The target is a cupin domain-containing protein.

Target sequence: MSFHVIMSKVQNCSILTRSGEPETVEIGVVGWTLQTMNDSGVSLLVLRAEPEADYFAMHTSDEAWLAYVIKGCATLIAGSEPDDITDGIDCYAGDFITFDASTPHAWQTDGHSFEVVLAKLAA

Starting nanobody, numbered sequentially along the chain: QVQLVETGGGLVQTGGSLRLSCKASGRLSAPGRIGWFRQAPGKERDFVAKIRWVGTLTTYADSVKGRFTISRDNASNMVYLLMNNLKPEDTAVYYCAADDNGNGPGLRPEDYDYWGQGTQVTVSS

In silico complex, binder last:
């Protein structure tokens, strides 16, 4: 026979605590915000676009990501160079997207709001 | 530089249909988009519909939803506006416009850098 006693402080309990506030990262694109949370070996990003958002031009990440679209829609644009467009895929709320490391991509919301959560995948 | 030429305007009876065409010459980039605007006499240019050059996302003004369809053919650099169930209030000069940077929502004339000369659509009762 065994029992377990859980003793915790609401605000500072290591069992029932938060890691802190998400970090807001400036990405320099009008209408876009990025929040990050890193805790317990898990990295999450939340990327949001307002309807007024500008084109989020071609960029890459050294990491692989799994993305889930929370709200709205956007076109995911792929290409090797800013002027060398090879593909575009419309993404809607409920879609899953995977990004291999170092995959060039851009986001075009075109007046639609958009919100996506991304989880870093293991190497 | 992008040049735009609209065709397909004309006179049509209420309830009729027309298809407008916009030929784009020059190169549009990945964030590029083509929009249709219309201007009735004494009015501002009003947004009608837009389509992205990459992807298939479209946007319509509330007054035309369900009646108008925008589409594109990138091989021929054409954008089309199919207008069904036309009403007298659709009477206007229709303009094709292009934007090559993708910035902003693309719903206002000032969001677009290139404009065609316009084509008249007249809907008679």
């Amino acid at each position: 026979m065994s029992f377990h006693v859980i003793m915790s402080k609401v605000q500072n309990c290591s069992i029932l605590t938060r890691s802190g506030e998400p970090e807001t990262v400036e990405i320099g694109v009008v209408g876009w915000t990025l929040q990050t949370m890193n805790d317990s070996g898990v990295s999450l990003l939340v990327l949001r676009a307002e309807p007024e958002a500008d084109y989020f031009a071609m960029h890459t990440s050294d990491e692989a990501w799994l993305a889930y679209v929370i709200k709205g829609c956007a076109t995911l644009i792929a290409g090797s160079e800013p002027d060398d467009i090879t593909d575009g895929i419309d993404c809607y709320a409920g879609d899953f997207i995977t990004f291999d490391a170092s995959t060039p991509h851009a986001w075009q919301t075109d007046g639609h709001s958009f919100e996506v959560v991304l989880a870093k995948l293991a190497a | 530089q992008v040049q735009l030429v609209e065709t397909g305007g004309g006179l049509v009876q209420t309830g009729g249909s027309l298809r407008l065409s916009c030929k784009a010459s020059g190169r549009l980039s990945a964030p590029g988009r083509i929009g249709w605007f219309r201007q009735a006499p004494g009015k501002e240019r009003d947004f009608v519909a837009k389509i992205r050059w990459v992807g298939t996302l479209t946007t319509y003004a509330d007054s035309v939803k369900g009646r108008f369809t925008i589409s594109r053919d990138n091989a021929s650099n054409m954008v089309y506006l199919l207008m069904n169930n036309l009403k007298p209030e659709d009477t206007a000069v229709y303009y094709c416009a292009a934007d090559d940077n993708g910035n902003g929502p693309g719903l206002r004339p000032e969001d677009y850098d290139y404009w065609g000369q316009g084509t008249q659509v007249t809907v008679s009762s």

All structures and effects on binding described here are computed predictions, not measurements.

## Candidate 1: P31S

Pro31, in the binder's CDR1 loop, rests against target Tyr55. Replacing it with serine pushes predicted binding downward, and the starting design remains the running best. The variant cannot be placed reliably on the target, so its contacts are unknown. Proline probably offers a nonpolar surface and a backbone rigidity that serine lacks.

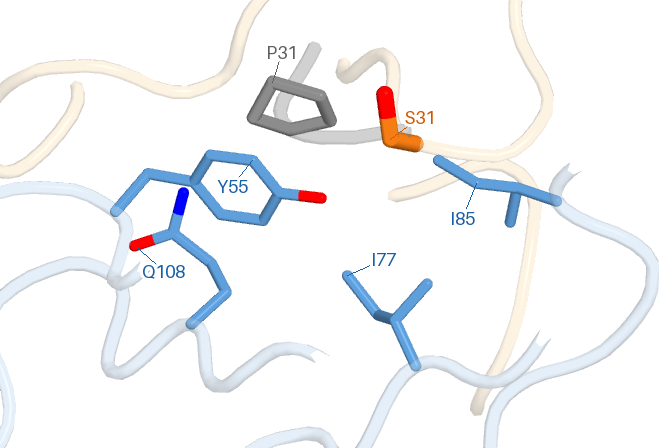
P31S, with the old side chain in gray, the new one in orange, and target Tyr55, Ile77, Ile85 and Gln108 in blue. The close-ups each come from a single predicted structure, whose polar contacts are dashed; the text follows the consensus of the predictions, so the two can differ.

## Candidate 2: R52I

Binder Arg52, in CDR2, lies against target Gln108 and Asp110, forms a salt bridge with the latter, and hydrogen-bonds to target Thr75 and the Gln108 backbone. Once isoleucine takes its place, binding is expected to increase greatly, and this candidate becomes the running best.

Ile52 fits against the same target residues without the polar bonds, while the backbone of binder Pro31 gains a hydrogen bond to target Gln108. A compact, branched side chain may fill this space at a lower cost in desolvation. The arginine's charge may also be redundant, since binder Arg33 and Lys50 already pair with target Asp110.

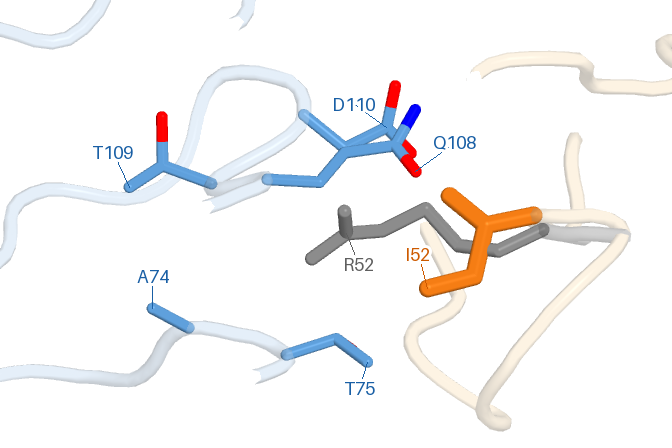
R52I beside target Thr75, Gln108 and Asp110.

## Candidate 3: G55Y

Binder Gly55, in CDR2, only grazes target Thr75 and Asp90. The computed result for G55Y is much weaker binding, so glycine stays. No dependable bound arrangement emerges. There may be too little room for an aromatic ring, or the loop may need a backbone conformation that only glycine adopts easily.

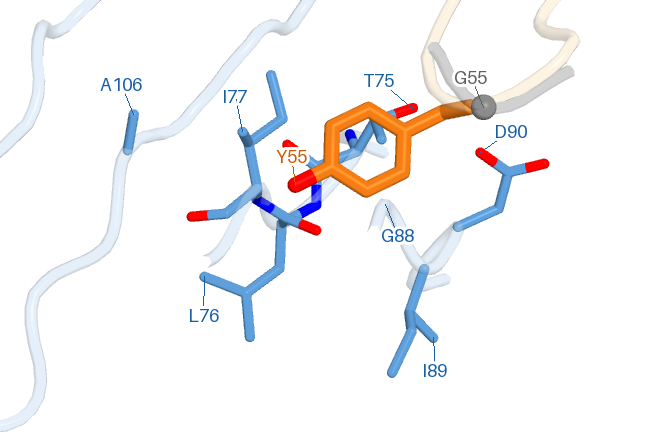
G55Y laid onto the earlier design's pose, near target Thr75, Ile77, Gly88 and Asp90.

## Candidate 4: T58I

Binder Thr58, in CDR2, hydrogen-bonds through its backbone to target His112. With T58I, predicted binding holds about steady, and the running best keeps threonine. Ile58 makes only marginal contact with that histidine, while binder Val54 gains a contact with target Thr86. Either these changes offset each other or the threonine contributes little.

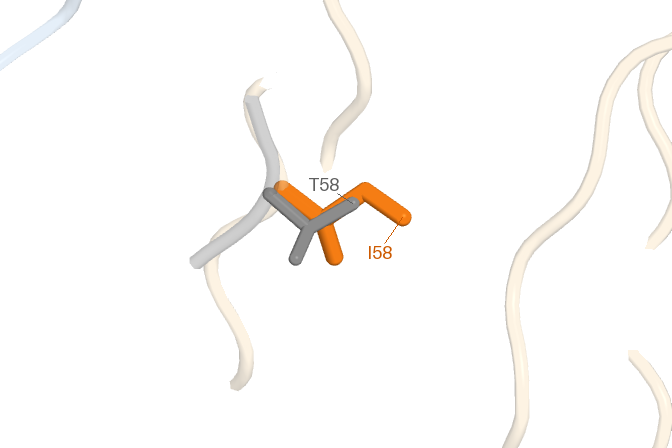
T58I, with no target residue close enough to be drawn.

## Candidate 5: V54N

Binder Val54, in CDR2, makes a nonpolar contact with target Ile85. The V54N replacement compromises predicted affinity and is not kept.

Asn54 hydrogen-bonds to the backbone of target Thr86, and its own backbone pairs with that of target Gly88. Target Asp87 also gains a salt bridge to binder Arg72 and a hydrogen bond to binder Asn74. Polar groups must give up water to form such bonds, which may be why they fail to repay the lost hydrophobic contact.

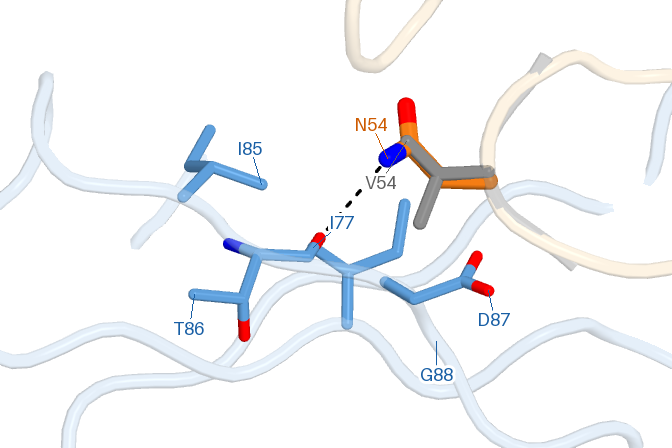
V54N beside target Ile85, Thr86, Asp87 and Gly88.

## Candidate 6: I52G

Binder Ile52 sits against target Thr75, Gln108 and Asp110. Cutting it back to glycine drives modelled binding sharply downward, so isoleucine is retained. Gly52 scarcely reaches Asp110, although binder Trp53 now meets target Asp87 and binder Val54 meets target Thr75 and Gly88. Taken with R52I, this suggests that isoleucine does more than remove a charge: its bulk fills a space that needs filling.

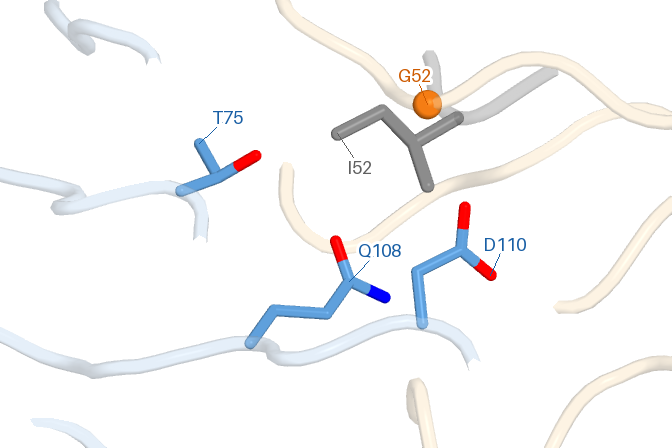
I52G beside target Thr75, Gln108 and Asp110.

## Candidate 7: G55D

This candidate puts aspartate in place of binder Gly55, which lightly brushes target Thr75 and Asp90. Once the replacement is made, binding is expected to fall far below that of the running best, which stands. The variant has no trustworthy position on the target. Repulsion from target Asp90 could contribute, but neutral tyrosine fares similarly, so crowding or backbone strain is the likelier common cause.

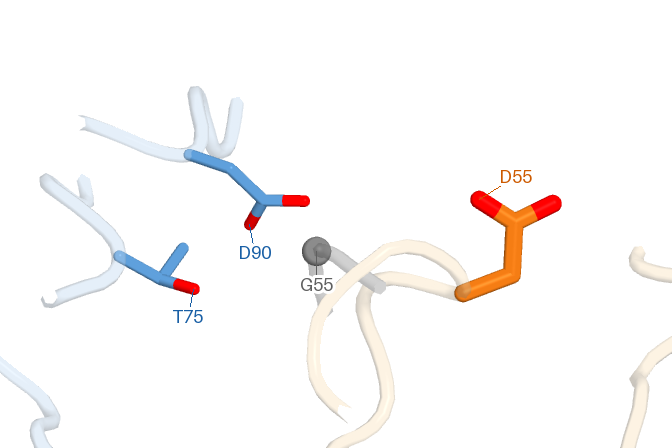
G55D laid onto the earlier design's pose, beside target Thr75 and Asp90.

## Candidate 8: L57T

Binder Leu57, in CDR2, spans target Cys73, Ala74, Asp90 and His112. Much weaker binding is computed for L57T, and leucine stays. Of those partners, Thr57 keeps only His112. Binder Ile52 also loses its contact with target Gln108, and binder Thr59 its hydrogen bond to target His112. Threonine appears too short and polar to cover this patch, and neighbouring contacts may loosen as a result.

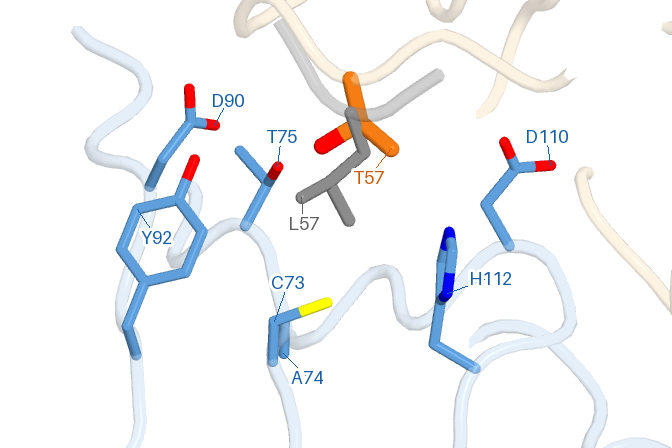
L57T among target Cys73, Ala74, Asp90, Tyr92 and His112.

## Candidate 9: T56Y and N103K

Binder Thr56, in CDR2, hydrogen-bonds to target Asp90 through both backbone and side chain. Binder Asn103, in CDR3, touches target Asp54 and hydrogen-bonds to the backbone of target Tyr55. With T56Y and N103K together, predicted binding improves, and both join R52I in the running best.

Tyr56 keeps only the backbone bond to Asp90, and Lys103 keeps only the contact with Asp54. Binder Ala30 newly reaches target Tyr55. Lysine's positive charge may suit this acidic stretch of the target, although no salt bridge appears. The contacts do not clearly explain the gain, and neither replacement can be credited alone.

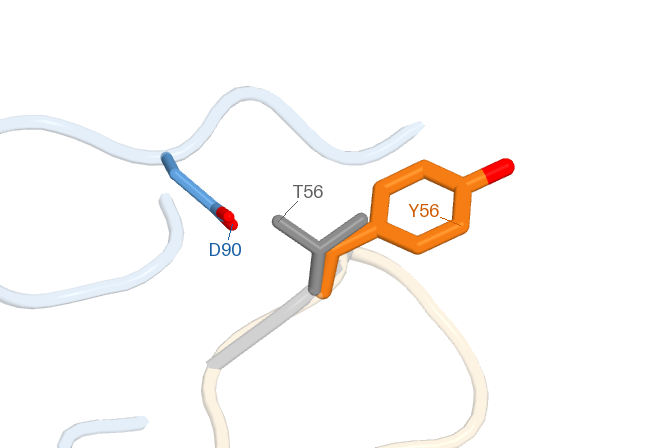
T56Y beside target Asp90.

## Candidate 10: G55L and P105N

Binder Gly55 now skims target Thr75, Gly88 and Asp90, while binder Pro105, in CDR3, leans on target Glu52. The G55L and P105N replacements severely compromise predicted affinity, and neither is carried forward. The modelled complex is too uncertain to yield contacts. Earlier results at binder position 55 suggest that losing glycine could suffice, but the share of P105N cannot be separated.

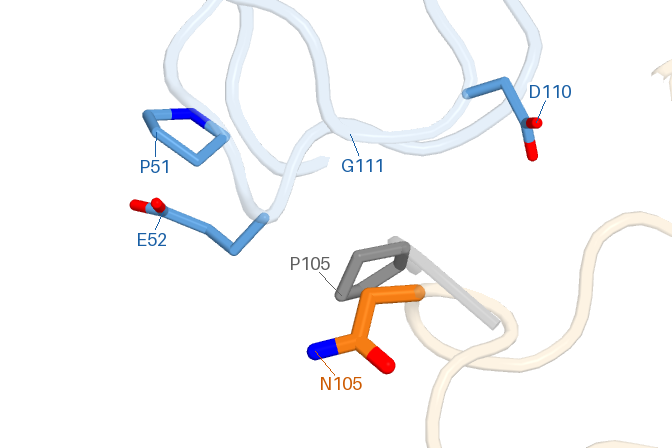
P105N laid onto the earlier design's pose, near target Pro51, Glu52, Asp110 and Gly111.

## Candidate 11: G55I and P105R

Here isoleucine replaces binder Gly55, next to target Thr75, Gly88 and Asp90, and arginine replaces binder Pro105, against target Glu52. The pair pushes predicted binding steeply downward, leaving the running best unchanged. Again the binder finds no reliable placement. Arginine might in principle complement the nearby glutamate, but any benefit could be hidden by the loss of glycine.

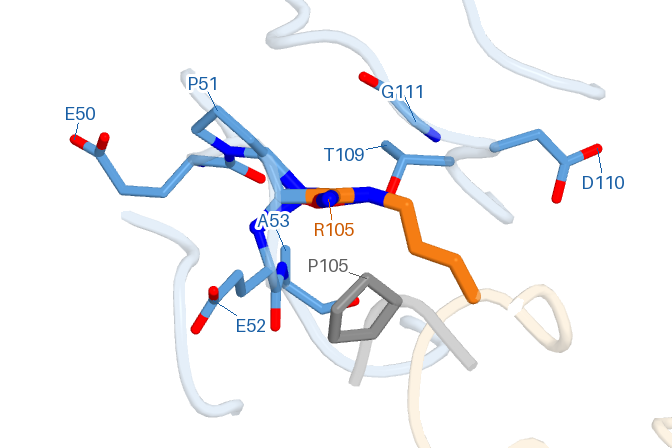
P105R near target Glu50, Pro51, Glu52 and Asp110.

## Candidate 12: G102V

Binder Gly102, in CDR3, shares a backbone-to-backbone hydrogen bond with target Tyr55. Once valine is introduced, binding is expected to decrease, so the running best keeps glycine.

Val102 preserves the bond and adds contacts with target Tyr55 and Gln108. The backbone of binder Gly32 bonds to target Gln108, binder Leu57 reaches target Tyr92, and binder Ala30 trades target Tyr55 for Ile85. The added contacts do not explain the decline, though valine may strain its loop or displace CDR1.

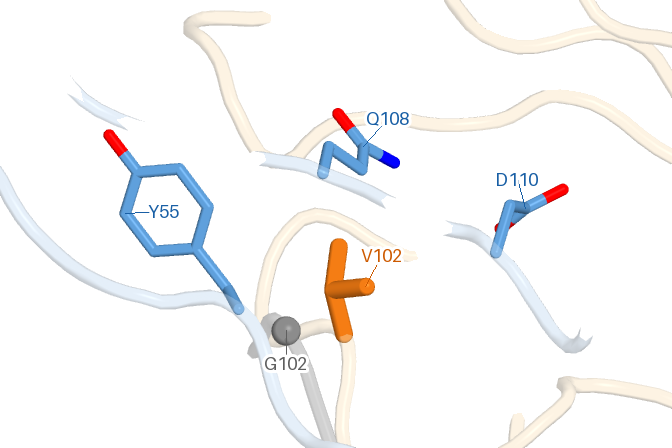
G102V beside target Tyr55, Gln108 and Asp110.

## Candidate 13: P31Y and T58E

Binder Pro31 touches target Tyr55 and bonds through its backbone to target Gln108, while the backbone of binder Thr58 bonds to target His112. For P31Y with T58E, the computation gives weaker binding, and both are set aside.

Those interactions all survive, and Tyr31 extends to target Ala57, Ile77 and Ala106 and hydrogen-bonds to the backbone of target Met58. Binder Gly102 gains a backbone bond to target Gln108, and binder Lys103 a contact with target Tyr55. However, binder Ala30 leaves target Tyr55 and Ile77, and binder Ile52 leaves target Gln108. The large ring may displace useful neighbours, or glutamate may be unwelcome on an acidic surface; this pair cannot distinguish the two.

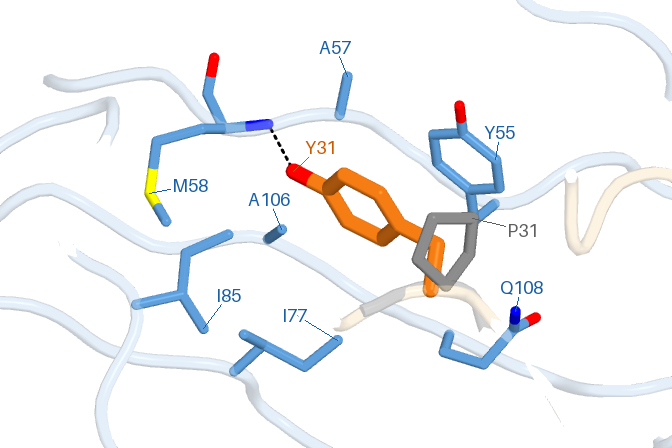
P31Y among target Tyr55, Ala57, Met58, Ile77, Ala106 and Gln108.

## Candidate 14: L57H and G104L

Binder Leu57 covers target Cys73, Ala74, Asp90, Thr109 and His112, and the backbone of binder Gly104, in CDR3, hydrogen-bonds to target Asp54. With L57H and G104L, modelled binding weakens greatly, and neither is adopted. No credible bound structure is obtained. A polar ring may be a poor substitute for leucine, as polar threonine is, but added bulk at binder position 104 could also be responsible.

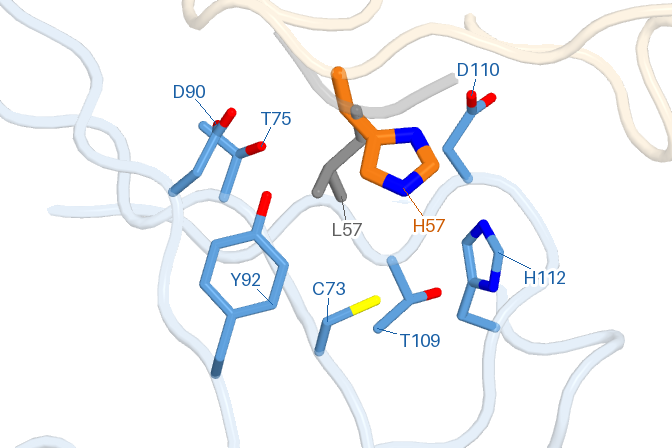
L57H among target Cys73, Asp90, Thr109 and His112.

## Candidate 15: Y56S and P105G

Binder Tyr56 holds target Asp90 by a backbone hydrogen bond, and binder Pro105 lies against target Glu52. Together, Y56S and P105G reduce predicted affinity, so the running best stands.

Ser56 adds a side-chain hydrogen bond to Asp90, and Gly105 bonds to Glu52 through its backbone. Binder Ala30 again exchanges target Tyr55 for Ile85. Greater loop flexibility or the loss of either ring may outweigh the new bonds.

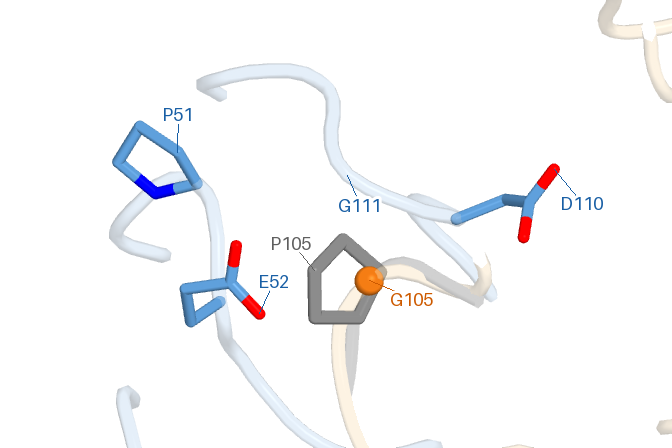
P105G near target Pro51, Glu52, Asp110 and Gly111.

## Candidate 16: A30S

Binder Ala30, in CDR1, nestles against target Tyr55 and Ile77. Changing it to serine sends predicted binding sharply downward, and alanine is kept. Ser30 still touches Ile77 but now meets Tyr55 through a hydrogen bond. Partly burying a hydroxyl in these largely nonpolar surroundings probably costs more than the bond returns.

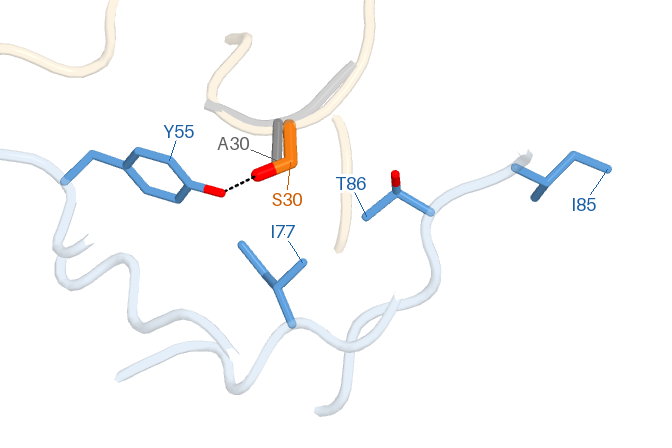
A30S beside target Tyr55, Ile77, Ile85 and Thr86.

## Candidate 17: P105S

Binder Pro105, the neighbour of target Glu52, is here replaced on its own. Once serine occupies the position, binding is expected to decrease, so proline remains. Ser105 makes only glancing contact with target Glu52 and Asp110. Binder Lys50 loses its close fit against target Asp110, and the hydrogen bonds from binder Thr59 to target His112 and from binder Gly102 to target Tyr55 disappear. Such scattered losses suggest that proline holds CDR3 in a shape that helps seat the whole binder.

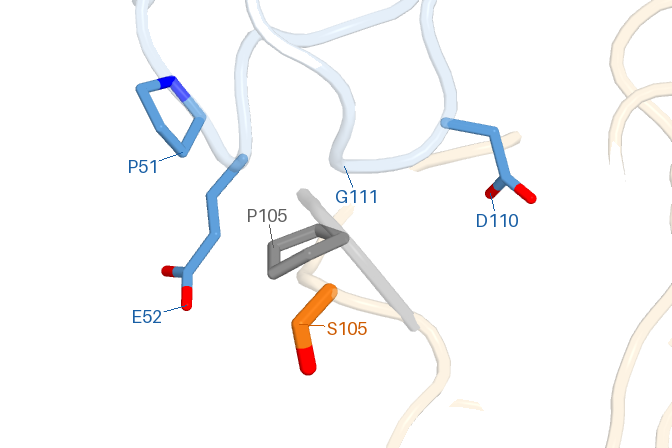
P105S near target Pro51, Glu52, Asp110 and Gly111.

## What the target wants from a binder

The best design overall is candidate 9, which carries R52I, T56Y and N103K. Its interface is modelled with confidence, and its predicted binding is far better than that of the starting nanobody.

Final sequence: QVQLVETGGGLVQTGGSLRLSCKASGRLSAPGRIGWFRQAPGKERDFVAKIIWVGYLTTYADSVKGRFTISRDNASNMVYLLMNNLKPEDTAVYYCAADDNGKGPGLRPEDYDYWGQGTQVTVSS

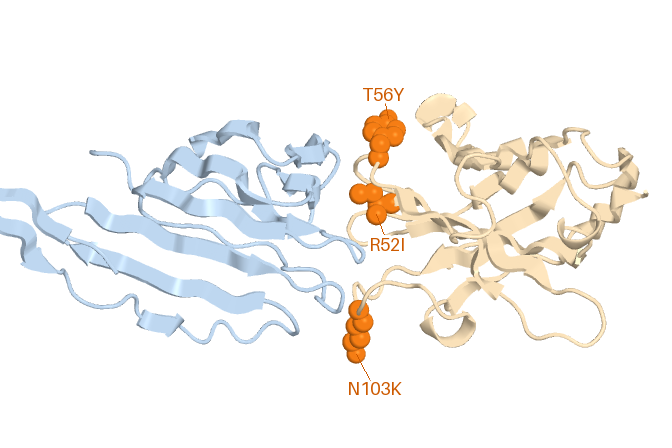
The final complex, with the target in pale blue, the binder in pale orange, and the side chains changed by R52I, T56Y and N103K as orange spheres.

The predictions favor nonpolar side chains of well-matched size. Binder position 52 prefers isoleucine to arginine or glycine against target Thr75, Gln108 and Asp110. Binder position 57 prefers leucine across target Cys73, Ala74 and Asp90, and position 30 prefers alanine against target Tyr55 and Ile77. Valine likewise does better than asparagine at binder position 54.

They also favor keeping the residues likely to shape the binder's loops: Gly55 above all, then Pro31, Gly102 and Pro105. Binder Tyr56 and Lys103 are supported as a pair, while position 58 accepts either threonine or isoleucine. The salt bridges from binder Arg33 and Lys50 to target Asp110 persist in the final design, though no candidate tests them.

The changes to avoid, on these predictions, are adding a side chain at binder position 55, emptying position 52, and placing polar groups at positions 30, 54 or 57, even where they bring new hydrogen bonds.